# Antibody variants against the NatC auxiliary subunit Naa38

A valine on a strand of the target offers a binder two things: a nonpolar side chain to cover and a backbone to hydrogen-bond with. The target is N-alpha-acetyltransferase 38, a NatC auxiliary subunit from Schizosaccharomyces pombe, and the binder is an antibody Fv. All structures and binding effects here are computed, not measured.

Target: MENGEILLTSWLNRSVHIEIFDERKFIGKFLCTDREGAAILSNTTEYNKGFSRALGLVVIPGKHIKSFSVRA

Starting design: VH: QVQLVQSGAEVKKPGASVKVSCKASGYTLRYQLIHWVRQAPGQGLEWVGWILPGFGLTFYAQKFRGRVTMTRDTSISTAYMELSRLRSDDTAVYYCARQNLGIFATTSGFDPWGRGTLVTVSS VL: QAVLTQPPSVSGAPGQRVTISCTGSSSDTIAGTPVHWYQQLPGTAPKLLIYENNKRPSGVPDRFSGSKSGTSASLAITGLQAEDEADYYCQSWDGSSDAIVFGGGTQLTVL

Modelled complex:
Amino acid sequence: MENGEILLTSWLNRSVHIEIFDERKFIGKFLCTDREGAAILSNTTEYNKGFSRALGLVVIPGKHIKSFSVRA
Amino acid sequence: QVQLVQSGAEVKKPGASVKVSCKASGYTLRYQLIHWVRQAPGQGLEWVGWILPGFGLTFYAQKFRGRVTMTRDTSISTAYMELSRLRSDDTAVYYCARQNLGIFATTSGFDPWGRGTLVTVSS
Amino acid sequence: QAVLTQPPSVSGAPGQRVTISCTGSSSDTIAGTPVHWYQQLPGTAPKLLIYENNKRPSGVPDRFSGSKSGTSASLAITGLQAEDEADYYCQSWDGSSDAIVFGGGTQLTVL
């Protein structure tokens, strides 16, 4: 099991902030990850260039993730 | 373009189990939820739960926890819902429905829906 | 567990406008989560009619529209036609329990 996968699973059920390479940001509860580093978020809000929209659940493929942080 | 093909009607006795299948024609189910929603005769829609087949992740409505199991076989793009310890009030049409959760999805409601599987529980 | 309340029935004459309300029992639904609407014609599976509060999938006529304000959402149908006679369901996400919630449904009769 890769170190990145282990780190992500330790953050399950925490509020997380994810930025993707097209500069959209997602804030939600981290429900799940897979071996490819995808993030499944619940209760998620998407932020895009000053606009926001509620999504509920979203899947963010790992290849699109620019940054991933947990709320302190 | 995506269709959900469900298994045929079932007649069961109380106490038995039923397993309903939902096959996605076309592409994989990896980033798409399959919801199970039932509708008793003359009644509204009742959410049973969802599975995210690519991850094997499931989430069940509280009413069904302990009696429902959702599984998948990704090699044949098929999701399953098994309901155990059936009662007469489990008689309903059981629908599967897809929700696309991707960051590039063009719609995010439940679309499409299967045609439904009638499960009749009678003595 | 949150509840979405819809009127049990509404009616209208051909060509008229009708609205169907969907009111959440708490601020954890509707206000902070997307609302979707489904049409169910007799004997058929539900069909997605409106998603994310006010968006129409391809193939849904523009006489169907959705809106949301506070803990309440609304489906409006203008130019009412006989084929609109169906059951209509709102659906949202309960932000506190992460559960899917459907409204009780509204039977639309075209008179």
């Amino acid at each position: 099991m890769e170190n990145g996968e282990i780190l992500l699973t330790s953050w399950l059920n925490r509020s997380v902030h994810i930025e993707i390479f097209d500069e959209r940001k997602f804030i939600g509860k981290f429900l799940c990850t897979d071996r490819e580093g995808a993030a499944i978020l619940s209760n998620t809000t998407e932020y895009n260039k000053g606009f926001s929209r509620a999504l509920g659940l979203v899947v963010i493929p790992g290849k699109h993730i620019k940054s991933f942080s947990v709320r302190a | 373009q995506v269709q959900l093909v469900q298994s045929g009607a079932e007649v069961k006795k109380p106490g038995a189990s039923v397993k309903v299948s939902c096959k996605a024609s076309g592409y994989t189910l990896r980033y798409q939820l399959i919801h199970w929603v039932r509708q008793a005769p003359g009644q509204g829609l009742e959410w049973v739960g969802w599975i995210l087949p690519g991850f094997g992740l499931t989430f069940y409505a509280q009413k069904f926890r302990g009696r429902v199991t959702m599984t998948r076989d990704t090699s044949i793009s098929t999701a399953y819902m098994e309901l155990s310890r059936l009662r007469s009030d489990d008689t309903a049409v059981y629908y599967c429905a897809r929700q696309n959760l991707g960051i590039f999805a063009t719609t995010s409601g439940f679309d499409p829906w299967g045609r439904g599987t009638l499960v009749t529980v009678s003595s | 567990q949150a509840v979405l309340t819809q009127p049990p029935s509404v009616s209208g004459a051909p060509g008229q406008r009708v609205t169907i309300s969907c009111t959440g029992s708490s601020s954890d639904t509707i206000a902070g989560t997307p609302v979707h609407w489904y049409q169910q014609l007799p004997g058929t599976a539900p069909k997605l009619l409106i998603y994310e509060n006010n968006k129409r999938p391809s193939g849904v006529p523009d006489r169907f529209s959705g809106s949301k304000s506070g803990t309440s959402a609304s489906l409006a149908i203008t130019g009412l036609q006989a084929e609109d006679e169906a059951d209509y369901y709102c659906q949202s996400w309960d932000g506190s329990s992460d559960a899917i919630v459907f409204g009780g449904g509204t039977q639309l009769t075209v008179l």

Numbering is sequential along each chain. Binder residues are marked VH or VL, and unmarked residues belong to the target. Each variant is built on the running best, initially the starting design, and compared with it.

## 1. VH 55 and 101

The edits are VH phenylalanine 55 to arginine and VH leucine 101 to serine. The phenylalanine covers target Asp34, Ala38, Ile40 and Val59, and the leucine lies along Leu57, Val58 and Val59. The variant probably shows poorer predicted binding. The arginine bonds to the Thr33 backbone but sits near positively charged Arg35, while the serine keeps only a backbone bond to Val59. Lost nonpolar cover is a plausible cost.

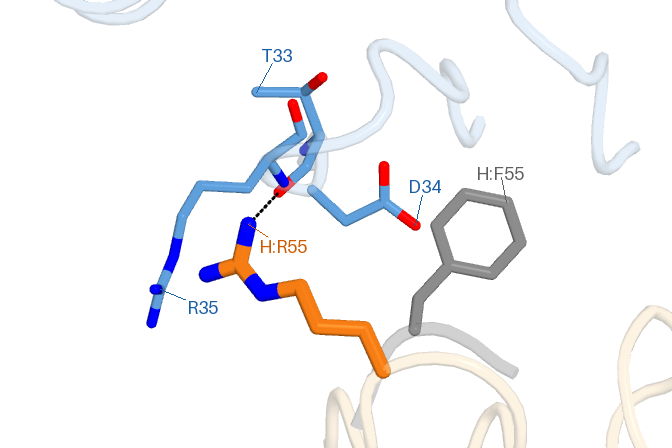
VH phenylalanine 55 to arginine near Thr33, Asp34 and Arg35, with the old side chain (gray) overlaid on the new pose, the new one orange and the target blue. Dashes in these pictures mark polar contacts in a single prediction; some don't hold up in repeat predictions, and the text doesn't count them.

## 2. VH 30 and 104, VL 34 and 98

VH arginine 30 to histidine and VH phenylalanine 104 to glutamate accompany VL proline 34 to asparagine and VL aspartate 98 to glutamine. The arginine pairs with Asp34 and Glu36, and the aspartate with Lys29. The phenylalanine touches His64, and the proline Ala54 and Leu55. With these edits in place, predicted binding falls. The asparagine bonds to Ala54 and the glutamine to Ser42, but the old salt bridges disappear. The glutamate pairs with Arg24, a gain that repulsion from Asp22 may offset.

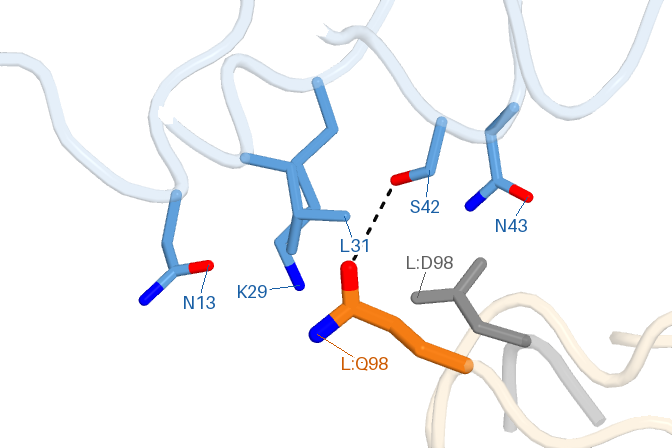
VL aspartate 98 to glutamine, with Lys29, Ser42 and Asn43.

## 3. VH 55, 57, 103 and 104

The VH edits are phenylalanine 55 to glutamate, leucine 57 to tryptophan, isoleucine 103 to methionine and phenylalanine 104 to glutamate. The old residues touch the Ile40 patch, Cys32, the Phe26 and Ile60 patch, and His64, respectively. Evaluated for binding, the edits receive a computed call of probably unfavorable. The glutamates pair with Arg35 and Arg24, the tryptophan reaches Leu12, and the methionine adds Ile20. These gains may not repay the loss of two aromatic rings.

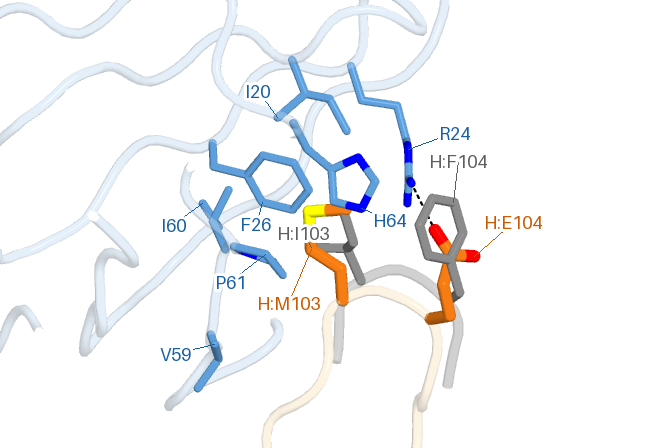
VH isoleucine 103 to methionine and phenylalanine 104 to glutamate, with Arg24, Phe26 and His64.

## 4. VH 102, VL 93 and 98

VH glycine 102 to threonine joins VL tryptophan 93 to tyrosine and VL aspartate 98 to glutamate. The glycine grazes Val59, the tryptophan rests on Leu57 and the aspartate pairs with Lys29. When these edits are introduced, the modelled complex is far tighter, and it becomes the running best. The tyrosine lies along Ala54, Leu55 and Gly56, the threonine meets Val59 and the glutamate touches Asn43. Fuller coverage of this stretch likely helps, though no edit is isolated.

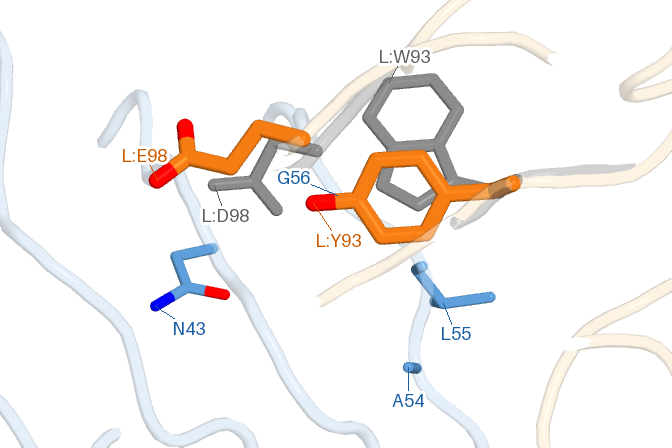
VL tryptophan 93 to tyrosine and aspartate 98 to glutamate near Asn43 and Ala54 to Gly56, with the old binder overlaid on the new pose.

## 5. VH 30, 53 and 102, VL 93

In VH, the edits are arginine 30 to serine, proline 53 to phenylalanine and threonine 102 to glycine; in VL, tyrosine 93 to tryptophan. The arginine pairs with Asp34, the proline has no lasting contact, the threonine touches Val59 and the tyrosine spans Ala54 to Gly56. Predicted engagement of the target wanes sharply. The tryptophan covers the same stretch, but the salt bridge goes, the glycine only skims the strand, and VH Leu101 loses its Val59 backbone bond. A looser hold on that strand may contribute.

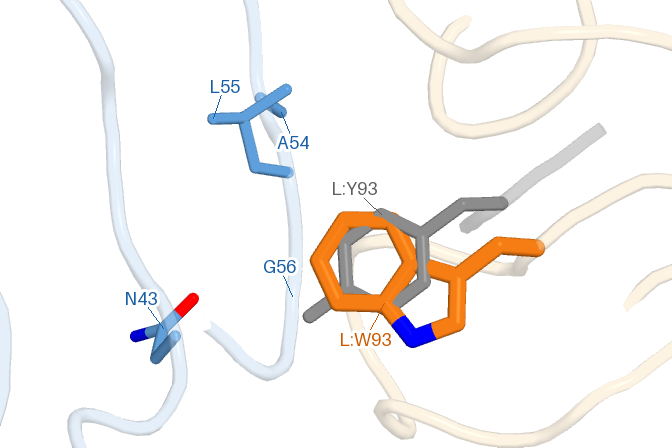
VL tyrosine 93 to tryptophan, with Ala54, Leu55 and Gly56.

## 6. VH 107, VL 32, 34 and 98

VH threonine 107 to leucine comes with three VL edits: glycine 32 to arginine, proline 34 to aspartate and glutamate 98 to aspartate. The threonine has no stable contact, the glycine bonds to the Ala54 backbone, the proline touches Leu55 and the glutamate Asn43. The variant shows better predicted binding and becomes the running best. VH Leu107 covers Leu55, VL Asp34 pairs with Arg53, and VL Arg32 keeps the backbone bond. VL Asp98 and VL Tyr93 both bond to Asn43. The benefit may be shared among these contacts.

## 7. VH 30, 31, 50 and 101

The VH edits are arginine 30 to asparagine, tyrosine 31 to isoleucine, tryptophan 50 to leucine and leucine 101 to tyrosine. The first two old residues hold Asp34, and the other two press on Leu57. With these edits in place, predicted binding falls. VH Asn30 and VH Ile31 disengage, VH Leu50 scarcely reaches Leu57, and VH Tyr101 holds only Val59. Uncovering Leu57 is a likely part of the cost.

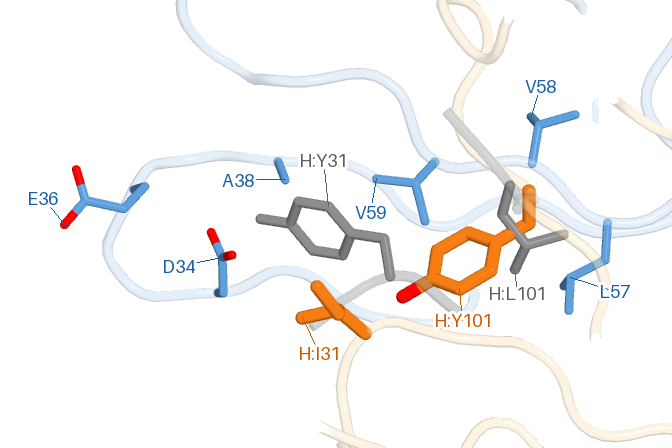
VH leucine 101 to tyrosine and tyrosine 31 to isoleucine, with Asp34, Leu57 and Val59.

## 8. VL 33 and 93

VL threonine 33 to tryptophan is paired with VL tyrosine 93 to threonine. The old threonine brushes Ala54, while the tyrosine bonds to Asn43 and covers Ala54 to Gly56. The computed call on binding is strongly unfavorable. The tryptophan reaches Asn43, Ala54 and Gly56, but VL Thr93 holds nothing, and both the Arg53 salt bridge and the Ala54 backbone bond break. A ring supplied from another loop apparently does not replace the tyrosine.

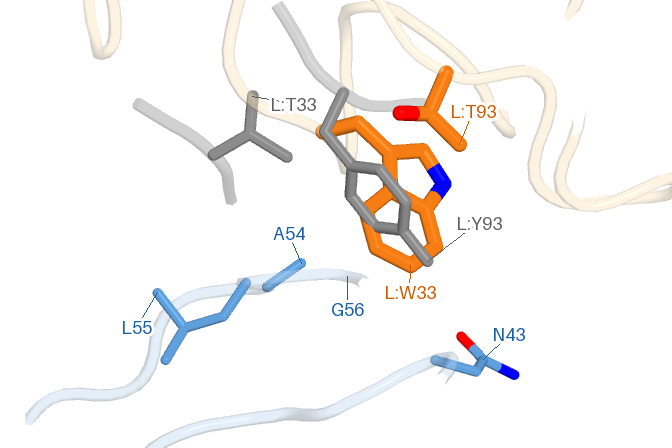
VL threonine 33 to tryptophan and tyrosine 93 to threonine, with Asn43 and Ala54 to Gly56.

## 9. VH 30 and 55

The edits are VH arginine 30 to alanine and VH phenylalanine 55 to tryptophan. The arginine pairs with Asp34, and the phenylalanine covers Cys32, Asp34 and Ile40. When both are introduced, the modelled complex is about as tight as before. The tryptophan covers the same residues and the alanine loses contact, suggesting that either ring serves and the salt bridge is dispensable.

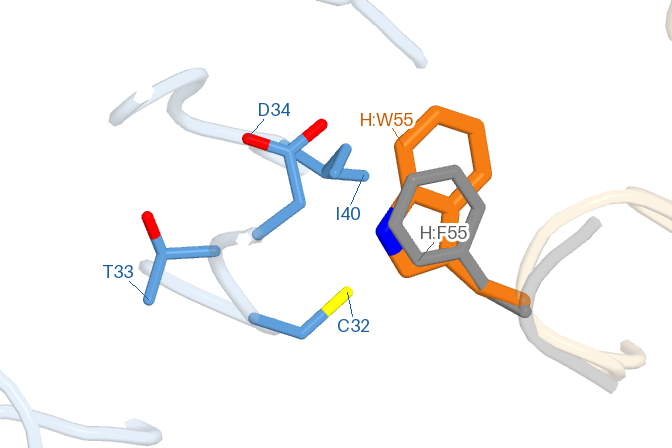
VH phenylalanine 55 to tryptophan, with Cys32, Asp34 and Ile40.

## 10. VH 50, 102 and 103, VL 33

Three VH edits, tryptophan 50 to alanine, threonine 102 to methionine and isoleucine 103 to glutamate, join VL threonine 33 to tyrosine. The tryptophan covers Leu57, the isoleucine meets Phe26 and Ile60, and both threonines make only glancing contact. Predicted engagement wanes greatly. The pose shifts, the alanine and methionine hold nothing, the glutamate turns to Pro61 and His64, and the tyrosine touches Ala54. Losing cover on two nonpolar patches probably outweighs the new contacts.

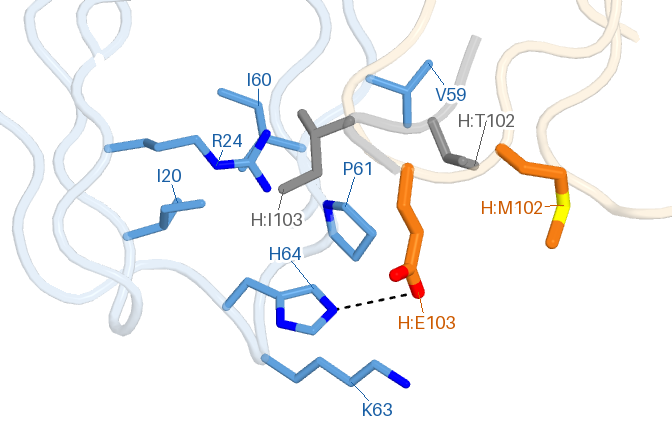
VH isoleucine 103 to glutamate and threonine 102 to methionine, with Val59, Pro61 and His64.

## 11. VH 31, 101 and 103

The VH edits are tyrosine 31 to isoleucine, leucine 101 to phenylalanine and isoleucine 103 to methionine. The tyrosine bonds to Asp34, and the other two bond to the Val59 backbone while covering its neighbors. The variant shows essentially unchanged predicted binding. The phenylalanine still covers Leu57 and Val59, but those hydrogen bonds go and the methionine merely grazes Arg24. The contacts do not explain why this costs so little.

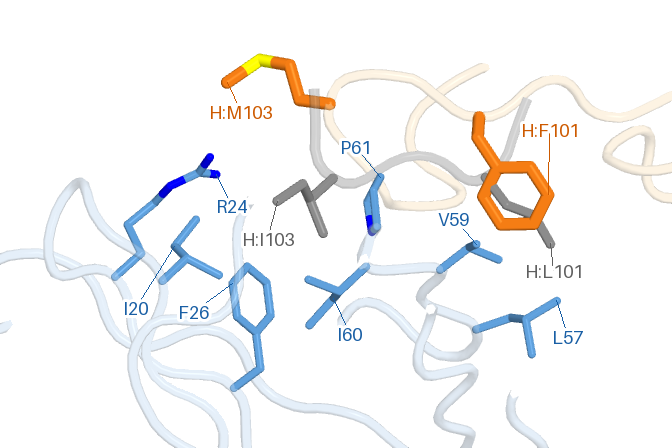
VH isoleucine 103 to methionine and leucine 101 to phenylalanine, with Arg24, Leu57 and Val59.

## 12. VH 102, VL 32

VH threonine 102 to tyrosine accompanies VL arginine 32 to aspartate. The threonine skims Val59, and the arginine bonds to Ala54 through its backbone. With both in place, predicted binding stays about level. The tyrosine rests on Val59 and Pro61 without evident benefit. The aspartate keeps the backbone bond, which may be why reversing the charge matters little.

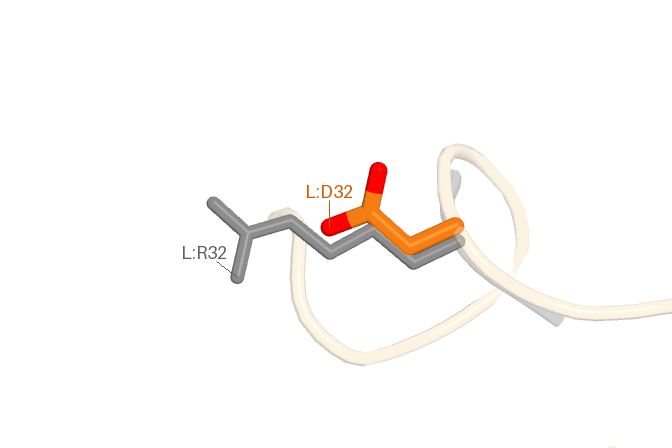
VL arginine 32 to aspartate, with no target residue near enough to draw.

## 13. VH 57 and 107, VL 95 and 98

VH leucine 57 to lysine and VH leucine 107 to alanine join VL glycine 95 to isoleucine and VL aspartate 98 to glutamate. The first leucine touches Leu31 and Cys32, the second Leu55, and both VL residues adjoin Asn43. The computed call on binding is neutral. The lysine keeps both contacts, presumably through its hydrocarbon stem. The isoleucine gains Ala54, perhaps offsetting reduced contact with Leu55 and Asn43.

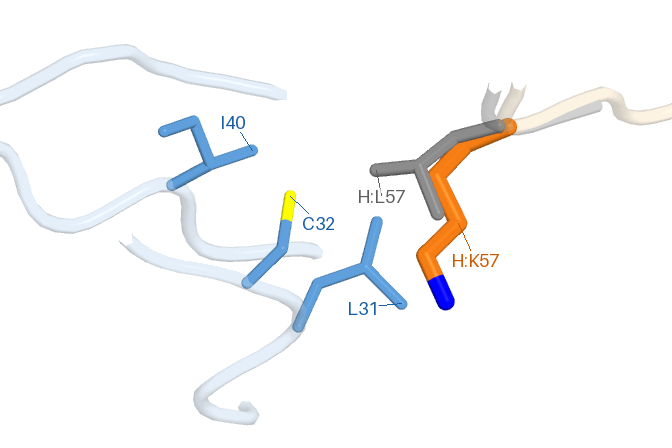
VH leucine 57 to lysine, with Leu31, Cys32 and Ile40.

## 14. VH 30, VL 33 and 93

The edits are VH arginine 30 to asparagine, VL threonine 33 to isoleucine and VL tyrosine 93 to serine. The arginine pairs with Asp34, the threonine brushes Ala54, and the tyrosine holds Asn43 and Ala54 to Gly56. When they are introduced, the modelled complex is far weaker. The asparagine and serine lose contact, and the isoleucine still only brushes Ala54. As variant 9 tolerates losing the arginine, the missing ring is the likeliest cause.

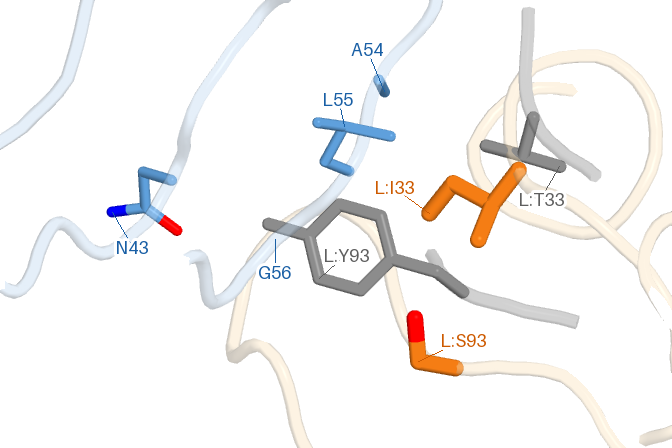
VL tyrosine 93 to serine and threonine 33 to isoleucine, with Asn43 and Ala54 to Gly56.

## 15. VH 33 and 102

VH leucine 33 to alanine comes with VH threonine 102 to glutamine. The leucine rests on Leu57, and the threonine grazes Val59. Predicted engagement intensifies slightly, making this the running best. Both new residues touch the target only lightly, while VH Tyr31 gains packing against Asp34 and VH Leu101 against Val58. The neighbors may simply settle more closely.

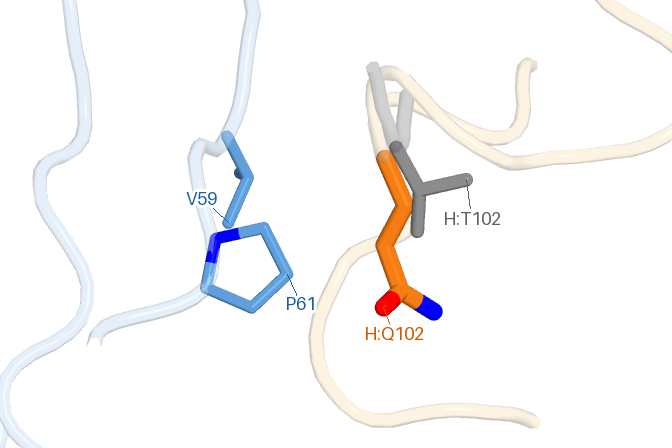
VH threonine 102 to glutamine, with Val59 and Pro61.

## 16. VH 30 and 103, VL 28 and 33

VH arginine 30 to threonine and VH isoleucine 103 to phenylalanine join VL aspartate 28 to asparagine and VL threonine 33 to serine. The arginine pairs with Asp34, the isoleucine covers Phe26 and Ile60, and the VL pair make little or no contact. The variant shows roughly unchanged predicted binding. The phenylalanine moves to His64, and the salt bridge and Val59 backbone bonds go. A new bond from the serine to Ala54 may partly compensate.

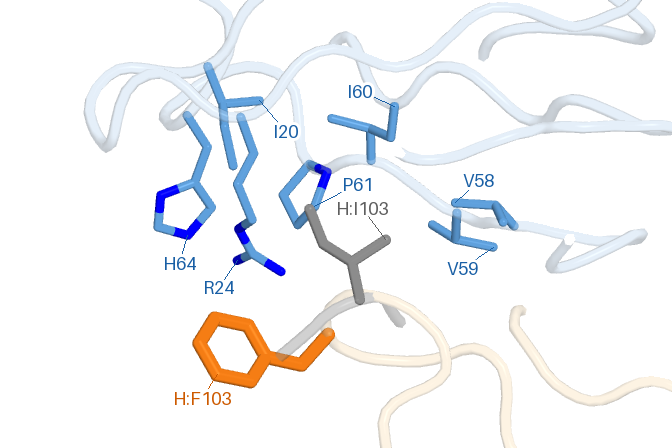
VH isoleucine 103 to phenylalanine, with Val59, Ile60 and His64.

## 17. VL 32 and 99

The VL edits are arginine 32 to aspartate and alanine 99 to serine. The arginine bonds to the Ala54 backbone, and the alanine has no lasting contact. With both in place, predicted binding falls slightly. Neither position changes its contacts, so the cause is unclear, although VH Leu52 leaves Ile40 and VH Leu101 leaves Val58.

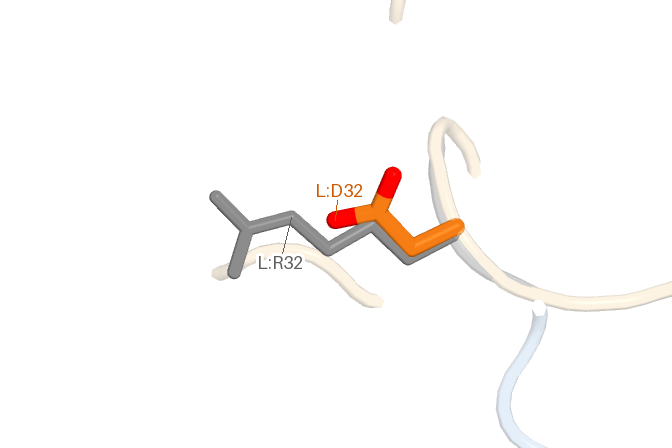
VL arginine 32 to aspartate, with no target residue within drawing range.

## 18. VH 30 and 103

VH arginine 30 to histidine is paired with VH isoleucine 103 to tryptophan. The arginine pairs with Asp34, and the isoleucine covers Phe26 and Ile60 while bonding to Val59. The computed call on binding is unfavorable. The histidine bonds to Asp34. The tryptophan spreads across Arg24, Phe26, Glu46, Arg53, Leu55 and Val58 but gives up Ile60 and the backbone bond. Its double ring may be too bulky to seat well.

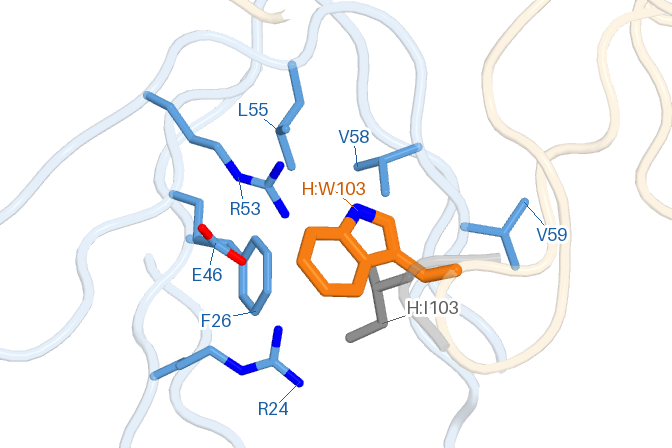
VH isoleucine 103 to tryptophan, with Arg24, Phe26, Glu46 and Leu55.

## 19. VH 103, VL 34

VH isoleucine 103 to tyrosine accompanies VL aspartate 34 to arginine. The isoleucine covers Phe26 and Ile60, and the aspartate pairs with Arg53. When both are introduced, the modelled complex is scarcely different in strength. The tyrosine keeps that packing and the Val59 backbone bond, adding hydrogen bonds to Arg24 and Glu46. The arginine lies against Arg53 and bonds to the Leu55 backbone. These gains may balance the lost salt bridge.

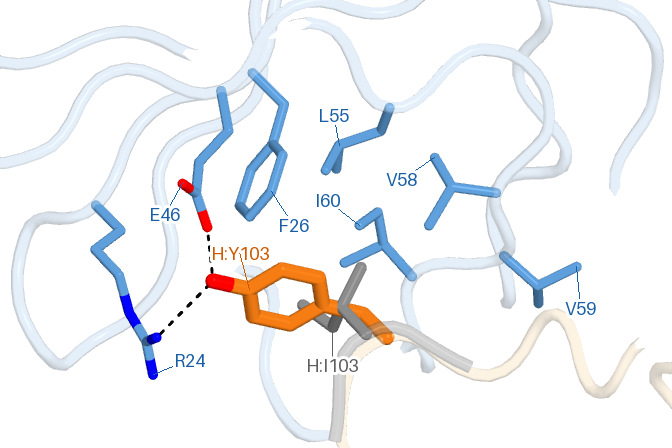
VH isoleucine 103 to tyrosine, with Arg24, Phe26, Glu46 and Ile60.

## The overall best

Variant 15 ranks highest, with far better predicted binding than the start and a confidently modelled interface. Its net VH edits are leucine 33 to alanine, glycine 102 to glutamine and threonine 107 to leucine. Its VL edits are glycine 32 to arginine, proline 34 to aspartate and tryptophan 93 to tyrosine.

Final design: VH: QVQLVQSGAEVKKPGASVKVSCKASGYTLRYQAIHWVRQAPGQGLEWVGWILPGFGLTFYAQKFRGRVTMTRDTSISTAYMELSRLRSDDTAVYYCARQNLQIFATLSGFDPWGRGTLVTVSS VL: QAVLTQPPSVSGAPGQRVTISCTGSSSDTIARTDVHWYQQLPGTAPKLLIYENNKRPSGVPDRFSGSKSGTSASLAITGLQAEDEADYYCQSYDGSSDAIVFGGGTQLTVL

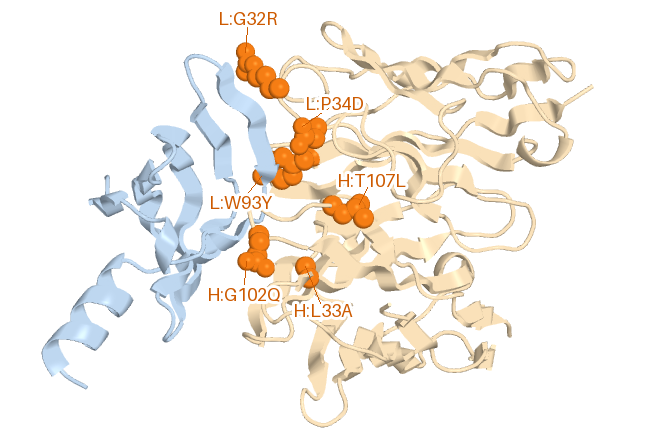
The final complex, with the target pale blue, the binder pale orange and side chains that differ from the start as orange spheres.

## What this target wants

The predictions favor covering the target from Ala54 to Ile60 with aromatic and aliphatic side chains, supported by backbone bonds to Ala54 and Val59. The clearest preference is tyrosine at VL 93, lying over Ala54 to Gly56 and bonding to Asn43. Target Leu57 suits tryptophan at VH 50 and leucine or phenylalanine at VH 101, while the Ile40 patch suits phenylalanine or tryptophan at VH 55. Isoleucine at VH 103 fits Phe26 and Ile60, though methionine, phenylalanine and tyrosine can be tolerated. Salt bridges from VH 30 and VL 34 appear replaceable.

The predictions disfavor variants with small polar residues at VL 93, smaller residues at VH 50, serine or tyrosine at VH 101, glycine at VH 102, tryptophan at VH 103, or charges at VH 55, 103 or 104. Each of these comes alongside other edits, so its individual cost remains an inference.